Nanobody design against small ubiquitin-related modifier

The target is small ubiquitin-related modifier (SUMO): MADEKKGSESEHINLKVLGQDNAVVQFKIKRHTPLRKLMNAYCDRAGLSMQVVRFRFDGQPINENDTPTTLDMEEGDTIEVYQQQTGGF

The starting nanobody, numbered sequentially along its chain: QVQLVESGGGSVQAGGSLRLSCVASGDISSIYEMGWFRQAPGKEREGVAALFTKDDISYYADSVKGRFTVSLDNAKNTVYLQMNSLKPEDTALYYCAARRRPGPFGLSPETADYWGQGTQVTVSA

Predicted starting complex, target first:
């Protein structure tokens, strides 16, 4: 029998946000919600500025208009928060 | 003004489930974020789960992730907390809270504009 995950799971997805202090915050959002809104929510909760951090999924930067759907995210996937890099080549 | 009324608390054995409800009334169109806090005897009130009402984005404390789910029914102006796989450590007085405006910090005891009276949850081993 197929594992059916339609209902709220097919419309919503649970994602983890891993901060630099190794703290993990779990969020639930709709699969078509722009990840900019999730990133703002995380920063609001964490007392951080969007200007000083960057967000990555699978090692790739997350752009403001990306969504869980456009990045092909799956239930339980992790977004990583990094300090903005300065300098270098 | 906004009034928040919780219900659904009770006693349950470890491993059980409960669903808490928080009904909002009054000037509810201005609410930005709603959420659940809990306070066990001798401890500070801590955040459990919260939801941004316009974007349907929710987040969870580490201690409850994977077990609790917060959701919103706009038609009933009700926020729910579905609590599964309950543990004795979840025993506490659970409060609904809301804030009207975004700020530099999320929903917290310092930023909440409205509080419910609380509903007791007791989980026995």
């Amino acid at each position: 029998m197929a594992d059916e995950k339609k209902g709220s799971e097919s419309e919503h997805i649970n994602l983890k946000v891993l901060g630099q202090d190794n703290a993990v915050v779990q969020f639930k959002i709709k699969r078509h919600t722009p990840l900019r809104k999730l990133m703002n929510a995380y920063c609001d909760r964490a007392g951080l500025s969007m200007q000083v951090v960057r967000f990555r999924f699978d090692g790739q930067p997350i752009n403001e208009n990306d969504t869980p759907t456009t990045l092909d995210m799956e239930e339980g996937d992790t977004i990583e928060v990094y300090q903005q890099q300065t300098g270098g080549f | 003004q906004v009034q928040l009324v919780e219900s659904g608390g009770g006693s349950v054995q470890a491993g059980g489930s409960l669903r808490l409800s928080c009904v909002a009334s009054g000037d509810i169109s201005s609410i930005y974020e709603m959420g659940w806090f809990r306070q066990a005897p001798g401890k500070e009130r801590e955040g459990v789960a919260a939801l941004f009402t316009k974007d349907d984005i929710s987040y969870y404390a580490d201690s409850v992730k994977g077990r609790f789910t917060v959701s919103l029914d706009n038609a009933k102006n009700t926020v729910y907390l579905q609590m599964n796989s309950l543990k004795p450590e979840d025993t506490a007085l659970y409060y609904c809270a809301a804030r009207r405006r975004p700020g530099p910090f999320g929903l917290s005891p310092e930023t909440a504009d409205y509080w419910g009276q609380g509903t007791q949850v007791t989980v026995s081993a």

All structures and outcomes here are model predictions, not experimental results.

The first round mutates binder Ile57 to Trp. This CDR2 isoleucine packs against target Phe27, Ile29, Lys37 and Leu38, between a strand and a helix. Carrying Trp57, the nanobody is probably a far weaker binder than the starting design. No reliable complex emerges, likely because the indole is too bulky for this groove.

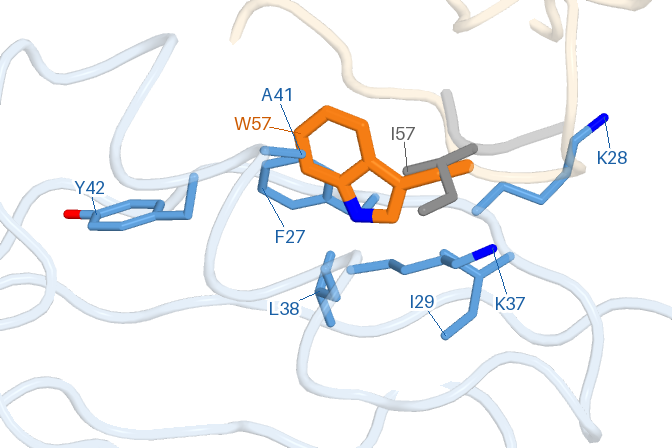
Ile57 to Trp overlaid on the earlier pose near target Phe27, Ile29, Lys37 and Leu38, with the old side chain gray, the new one orange and target residues blue. The close-ups each come from a single predicted structure, whose polar contacts are dashed; some don't hold up in repeat predictions, and the text doesn't count them.

Round two mutates Pro104 to Leu in CDR3, where the proline only grazes target Cys43, Asp44 and Gly47. The predicted outcome for engagement of the target is an improvement, and Leu104 is carried forward. It forms a backbone-to-backbone hydrogen bond with target Gly47. Removing the proline ring may let the loop settle better at the end of the helix.

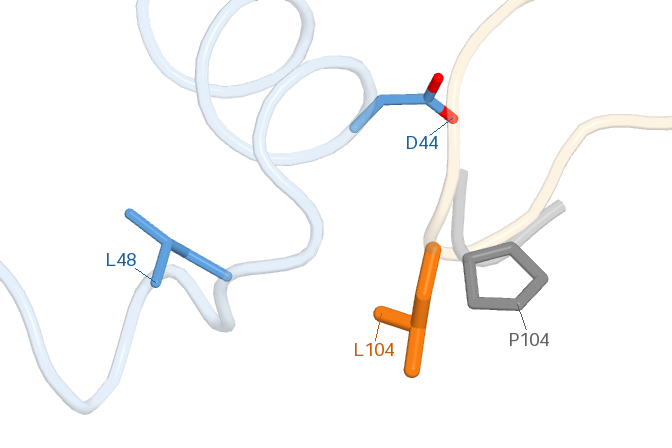
Pro104 to Leu, with target Asp44 and Leu48.

Round three changes Glu33 to Asn in CDR1. The glutamate sits near target Asp44, a like charge. Predicted affinity stands far below that of the best design so far, and no dependable pose is found. Removing an apparent repulsion might seem helpful, and the contacts do not explain the loss.

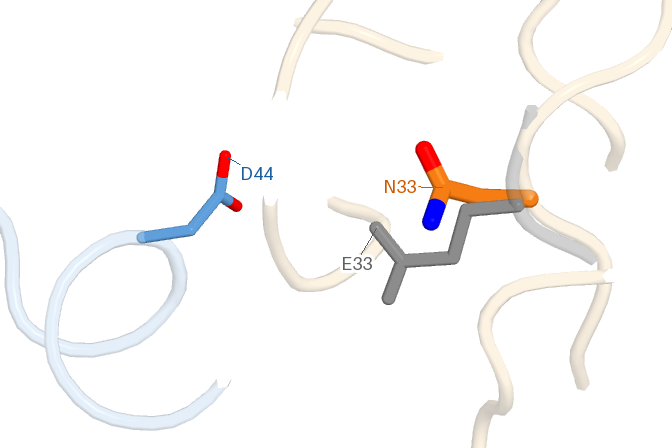
Glu33 to Asn overlaid on the earlier pose, with target Asp44.

Next comes Asp56 to Ser in CDR2. The aspartate hydrogen-bonds to target His12 and lies against Lys30. The mutation is expected to weaken binding greatly. The complex becomes uncertain, perhaps because a short, neutral hydroxyl cannot stand in for the carboxylate at His12.

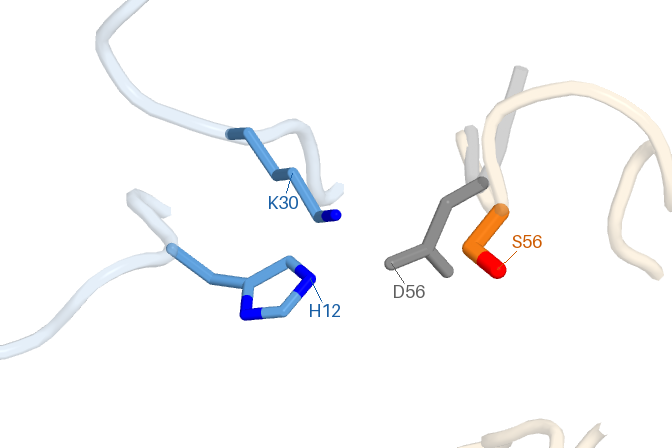
Asp56 to Ser overlaid on the earlier pose, with target His12 and Lys30.

Round five mutates Asp56 to Glu, again replacing the partner of target His12 and Lys30. With Glu56, the nanobody probably binds far more weakly than the best design so far. The longer side chain forms a salt bridge with Lys30 but gives up the His12 hydrogen bond, suggesting that reach matters as well as charge.

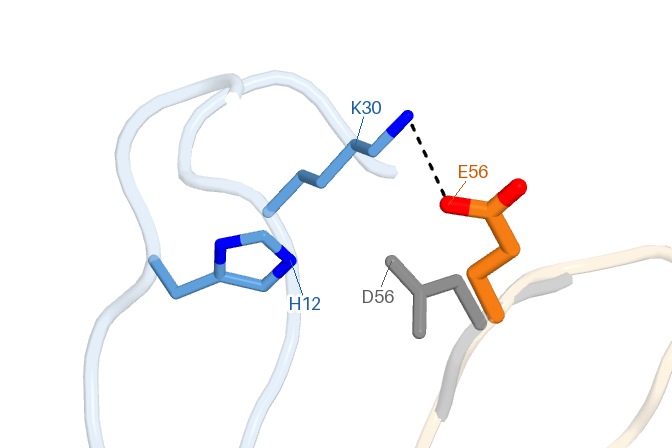
Asp56 to Glu, with target His12 and Lys30.

Round six pairs Phe52 to Val with Ile57 to Asp, both in CDR2. Phe52 rests on Ala41 of the target helix, and Ile57 fills the groove beside it. The computed outcome is a large loss, with no trustworthy pose. Burying a carboxylate among nonpolar side chains is probably costly, but the smaller valine may share the blame.

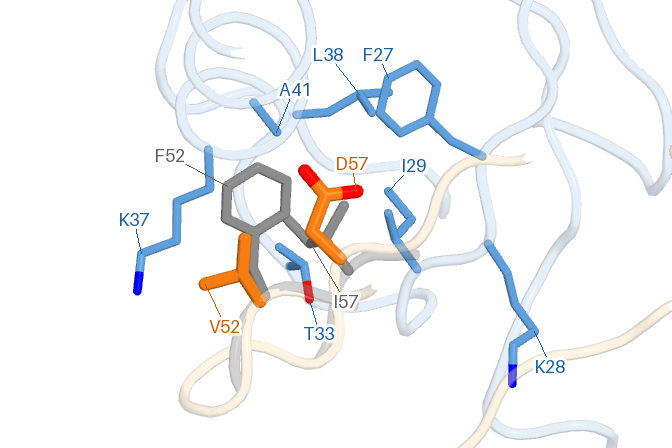
Phe52 to Val and Ile57 to Asp overlaid on the earlier pose, with target Phe27, Ile29, Leu38 and Ala41.

Round seven combines Asp55 to Tyr in CDR2 with Gly106 to Phe in CDR3. Asp55 makes a salt bridge with target Lys37, while Gly106 bonds backbone to backbone with target Asp44. Modelled affinity falls far below that of the best design so far, and the binder cannot be placed reliably. The lost charge pair, crowding at the helix, or both could be responsible.

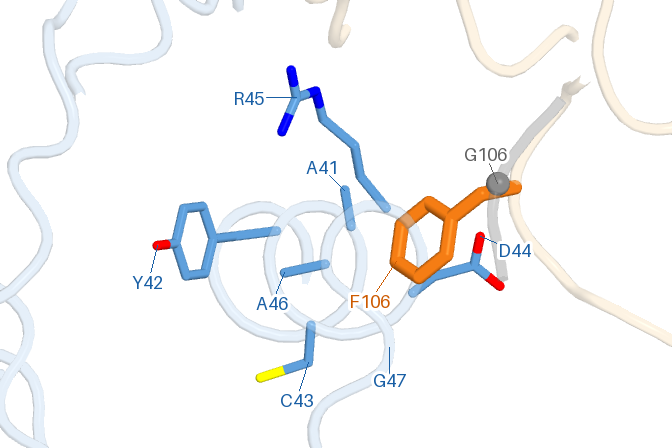
Gly106 to Phe overlaid on the earlier pose, with target Ala41 through Gly47.

Round eight makes Phe52 to Arg and Asp55 to Glu, replacing the residues that touch target Ala41 and Lys37, respectively. The pair is expected to weaken binding severely, and no convincing complex results. Arginine may suit the nonpolar alanine poorly and glutamate may overreach the lysine, but their effects cannot be separated.

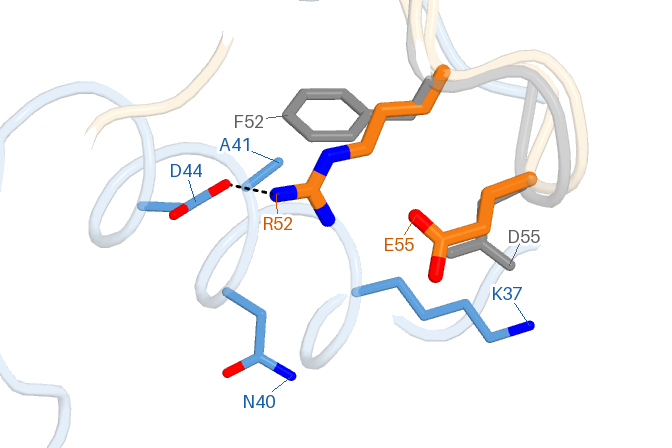
Phe52 to Arg and Asp55 to Glu, with target Lys37, Asn40, Ala41 and Asp44.

Round nine mutates Pro102 to Glu in CDR3, where the proline just brushes target Asp44. Carrying Glu102, the nanobody probably binds about as well as the best design so far, which keeps its proline. The glutamate finds no lasting partner, which may explain the tolerance. The bond between binder Leu104 and target Gly47 also disappears, so it may not be essential.

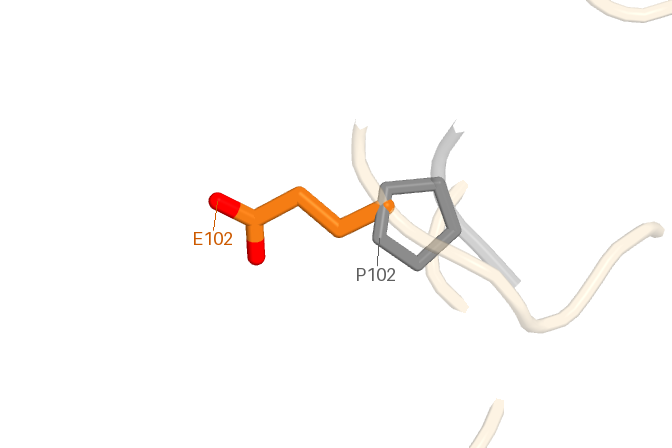
Pro102 to Glu, with no target residue close enough to draw.

Round ten combines Phe52 to Tyr with Leu104 to Gly. Phe52 sits on target Ala41, and Leu104 has its backbone bond to Gly47. The predicted outcome is an improvement, and both mutations are kept. Tyr52 packs on Ala41 and Asp44 and hydrogen-bonds to the Ala41 backbone and to Asp44, while Gly104 only skims Asp44 and Gly47. The added hydroxyl is a plausible source of the gain, though neither mutation is tested alone.

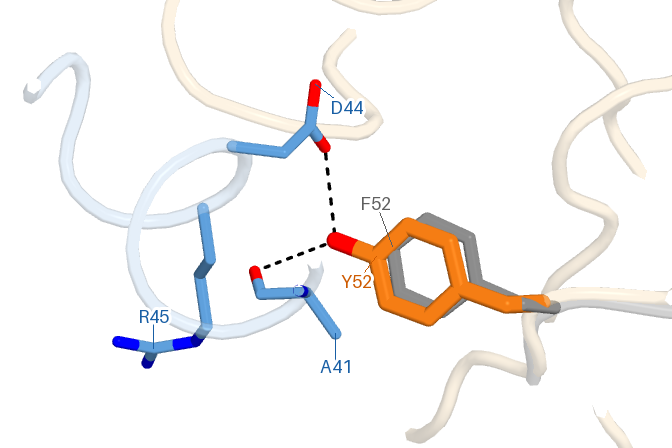
Phe52 to Tyr, with target Ala41, Asp44 and Arg45.

Round eleven pairs Tyr32 to Phe in CDR1 with Asp56 to Thr. Tyr32 lightly touches target Asp44, and Asp56 bonds to His12. Predicted affinity stands far below that of the best design so far. Phe32 keeps its faint contact, while Thr56 loses the bond and only grazes target Lys28 and Lys30. The earlier Ser and Glu results make position 56 the likelier cause.

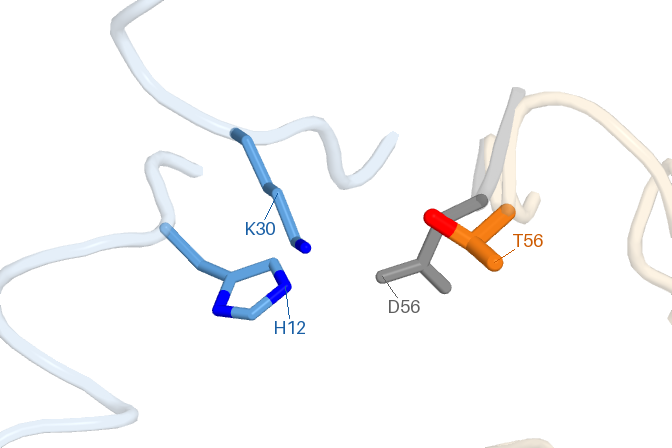
Asp56 to Thr, with target His12 and Lys30.

Round twelve makes Asp55 to Gly and Ser58 to Asp in CDR2. Asp55 pairs with target Lys37, and the Ser58 backbone bonds to that of Lys28 on the target strand. Together the mutations are expected to weaken binding greatly, and the pose becomes unreliable. Glycine cannot make the salt bridge, and aspartate may fit badly beside the strand; either could account for the loss.

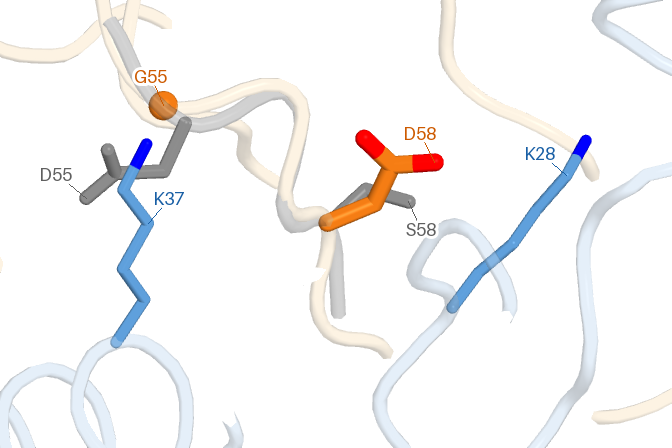
Asp55 to Gly and Ser58 to Asp, with target Lys28 and Lys37.

Round thirteen tries Ile57 to Trp on the updated design, where the isoleucine still contacts target Phe27, Ile29, Lys37 and Leu38. This variant is probably a far weaker binder than the best design so far. Again no credible complex forms, so the changes at 52 and 104 apparently make no room for the indole.

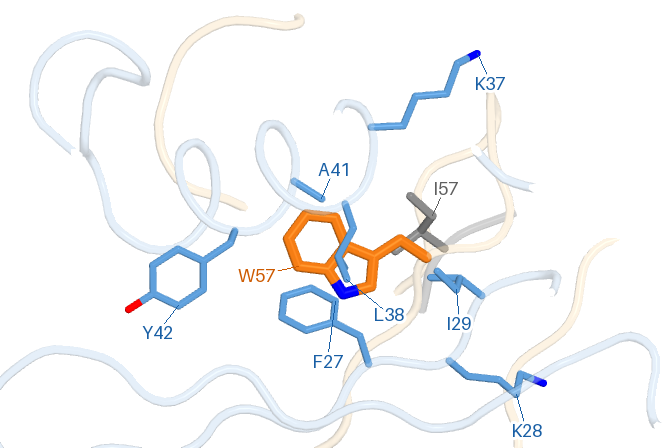
Ile57 to Trp overlaid on the earlier pose, with target Phe27, Ile29, Lys37 and Leu38.

Round fourteen mutates Ser58 to Leu, at the backbone pairing with target Lys28. The modelled outcome is a large loss. Leu58 keeps the backbone bond and packs against Lys28; binder Glu33 gains a salt bridge with target Arg45, and Ile57 reaches target Ala41. These added contacts do not explain the loss, though a bulkier side chain may strain the fit.

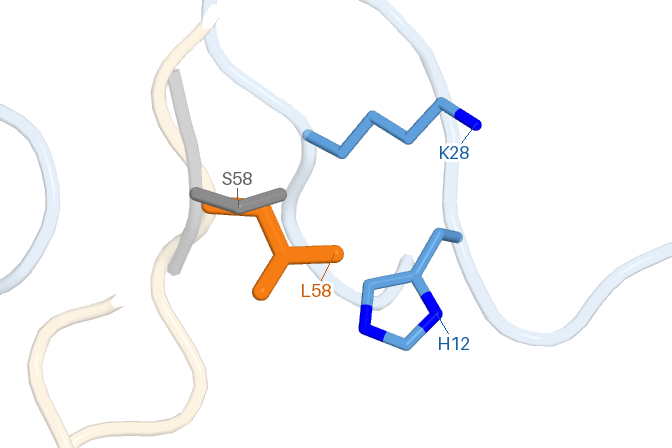
Ser58 to Leu, with target His12 and Lys28.

Round fifteen combines Ile57 to Met, in the groove, with Pro102 to Gln, at a marginal contact with target Asp44. Computed affinity stands far below that of the best design so far. Met57 keeps the groove contacts and adds target Ala41, while Gln102 has no steady partner. Target Asp44 loses its packing with Tyr52 and its bond to the Gly103 backbone, but gains one to the Phe105 backbone. Binder Lys65 also nears the like-charged target Lys16. Since position 102 tolerated glutamate, methionine is the stronger suspect, though this is not isolated.

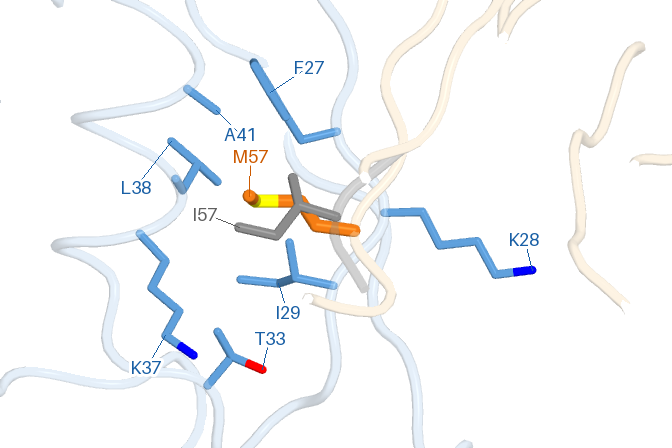
Ile57 to Met, with target Phe27, Ile29, Lys37, Leu38 and Ala41.

Round sixteen pairs Ser58 to Ala with Phe105 to Gly in CDR3. Ser58 bonds to the target Lys28 backbone, and Phe105 lies on target Ala46 and Gly47. The pair is expected to improve binding, and both mutations are carried forward. Ala58 keeps the bond and packs against Lys28, while Gly105 only brushes Asp44, Arg45 and Gly47. A methyl group may fit snugly by the strand, or glycine may relax the loop; the credit cannot be divided.

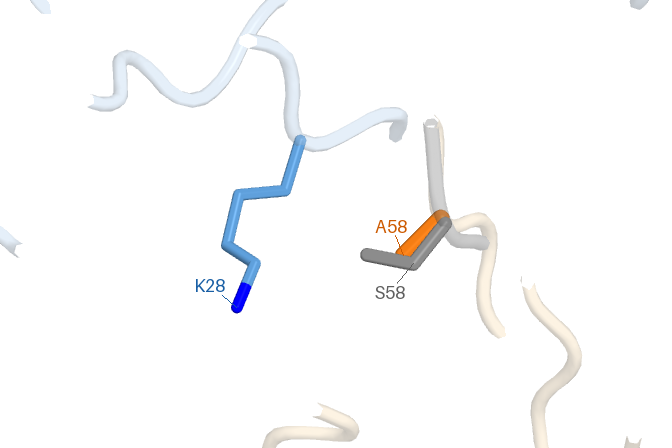
Ser58 to Ala, with target Lys28.

Round seventeen mutates Ile57 to Glu, among target Phe27, Ile29, Lys37 and Leu38. Carrying Glu57, the nanobody is probably a far weaker binder than the best design so far. It adopts a different pose, in which the glutamate makes a salt bridge with target Arg56 and a hydrogen bond with target Tyr82. The original groove likely cannot accommodate a buried charge.

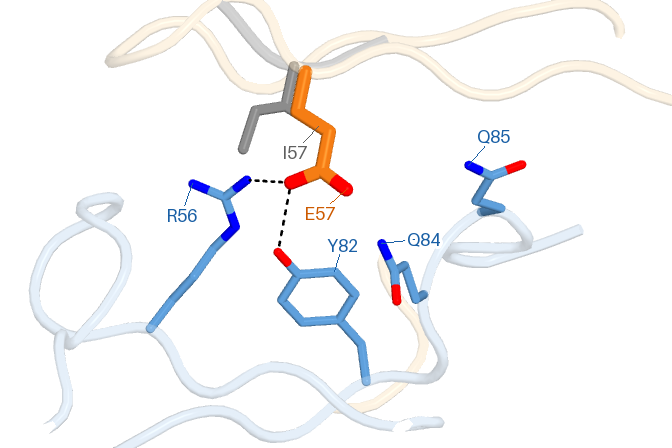
Ile57 to Glu with the old binder overlaid on the new pose, beside target Arg56, Tyr82, Gln84 and Gln85.

Round eighteen changes Ala58 to Glu, where alanine bonds to and packs on target Lys28. The predicted outcome is a large loss. Glu58 keeps both contacts but forms no salt bridge with the lysine. Binder Glu33 and Tyr52 gain bonds to target Arg45, and Tyr59 meets target Val25. However, Tyr52 loses its bond to Ala41, and framework Lys65 and Val70 lose their contacts with target Gln26 and Lys28. The larger side chain seems to nudge the binder out of place.

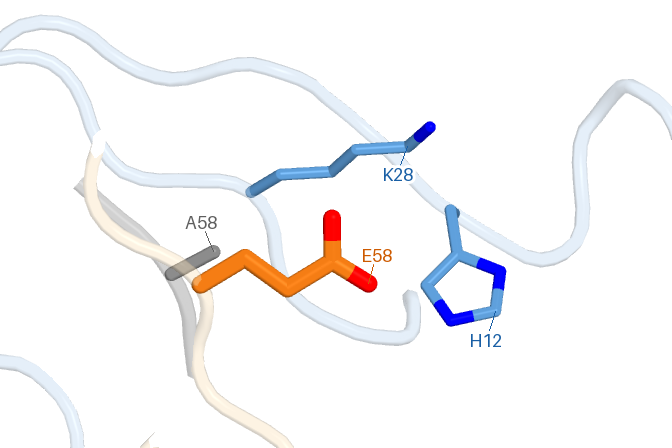
Ala58 to Glu, with target His12 and Lys28.

The best design overall comes from round sixteen and differs from the start by Phe52 to Tyr, Ser58 to Ala, Pro104 to Gly and Phe105 to Gly. It is predicted to bind far better than the starting design, with a confidently modelled interface.

Its sequence is: QVQLVESGGGSVQAGGSLRLSCVASGDISSIYEMGWFRQAPGKEREGVAALYTKDDIAYYADSVKGRFTVSLDNAKNTVYLQMNSLKPEDTALYYCAARRRPGGGGLSPETADYWGQGTQVTVSA

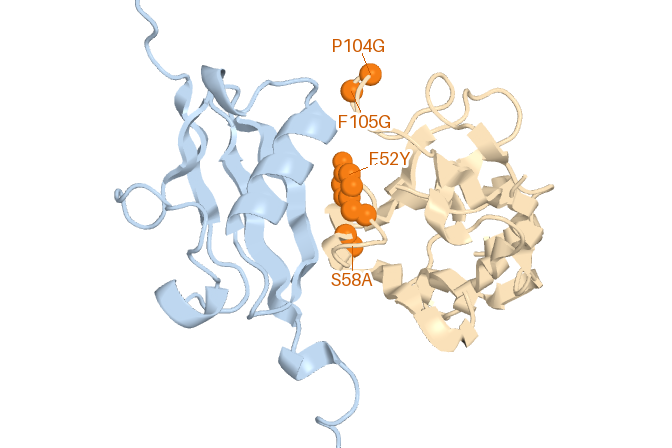
The final complex, with the target pale blue, the binder pale orange and the changed side chains as orange spheres.

The predictions favor a binder whose CDR2 fits closely between the target's strand and helix. Position 57 prefers isoleucine, medium-sized and nonpolar, against target Phe27, Ile29, Lys37 and Leu38. Position 56 prefers aspartate for target His12, and the best designs all keep Asp55 opposite target Lys37, although it is never changed alone. The backbones of binder residues 58 and 60 pair with target Lys28 and Gln26, with a small side chain such as alanine favored at 58. Binder Tyr59, never varied, covers target Phe27 and Arg45.

At the helix, the favored design offers tyrosine at 52 to target Ala41 and Asp44, and holds Asp44 with Arg99 and the backbones of Gly103 and Gly106. It needs no large side chain at 104 or 105. The predictions argue against extra bulk or negative charge at 57 and 58, against replacing Asp56 even with glutamate, and against trading Glu33 for asparagine despite the nearby like charge.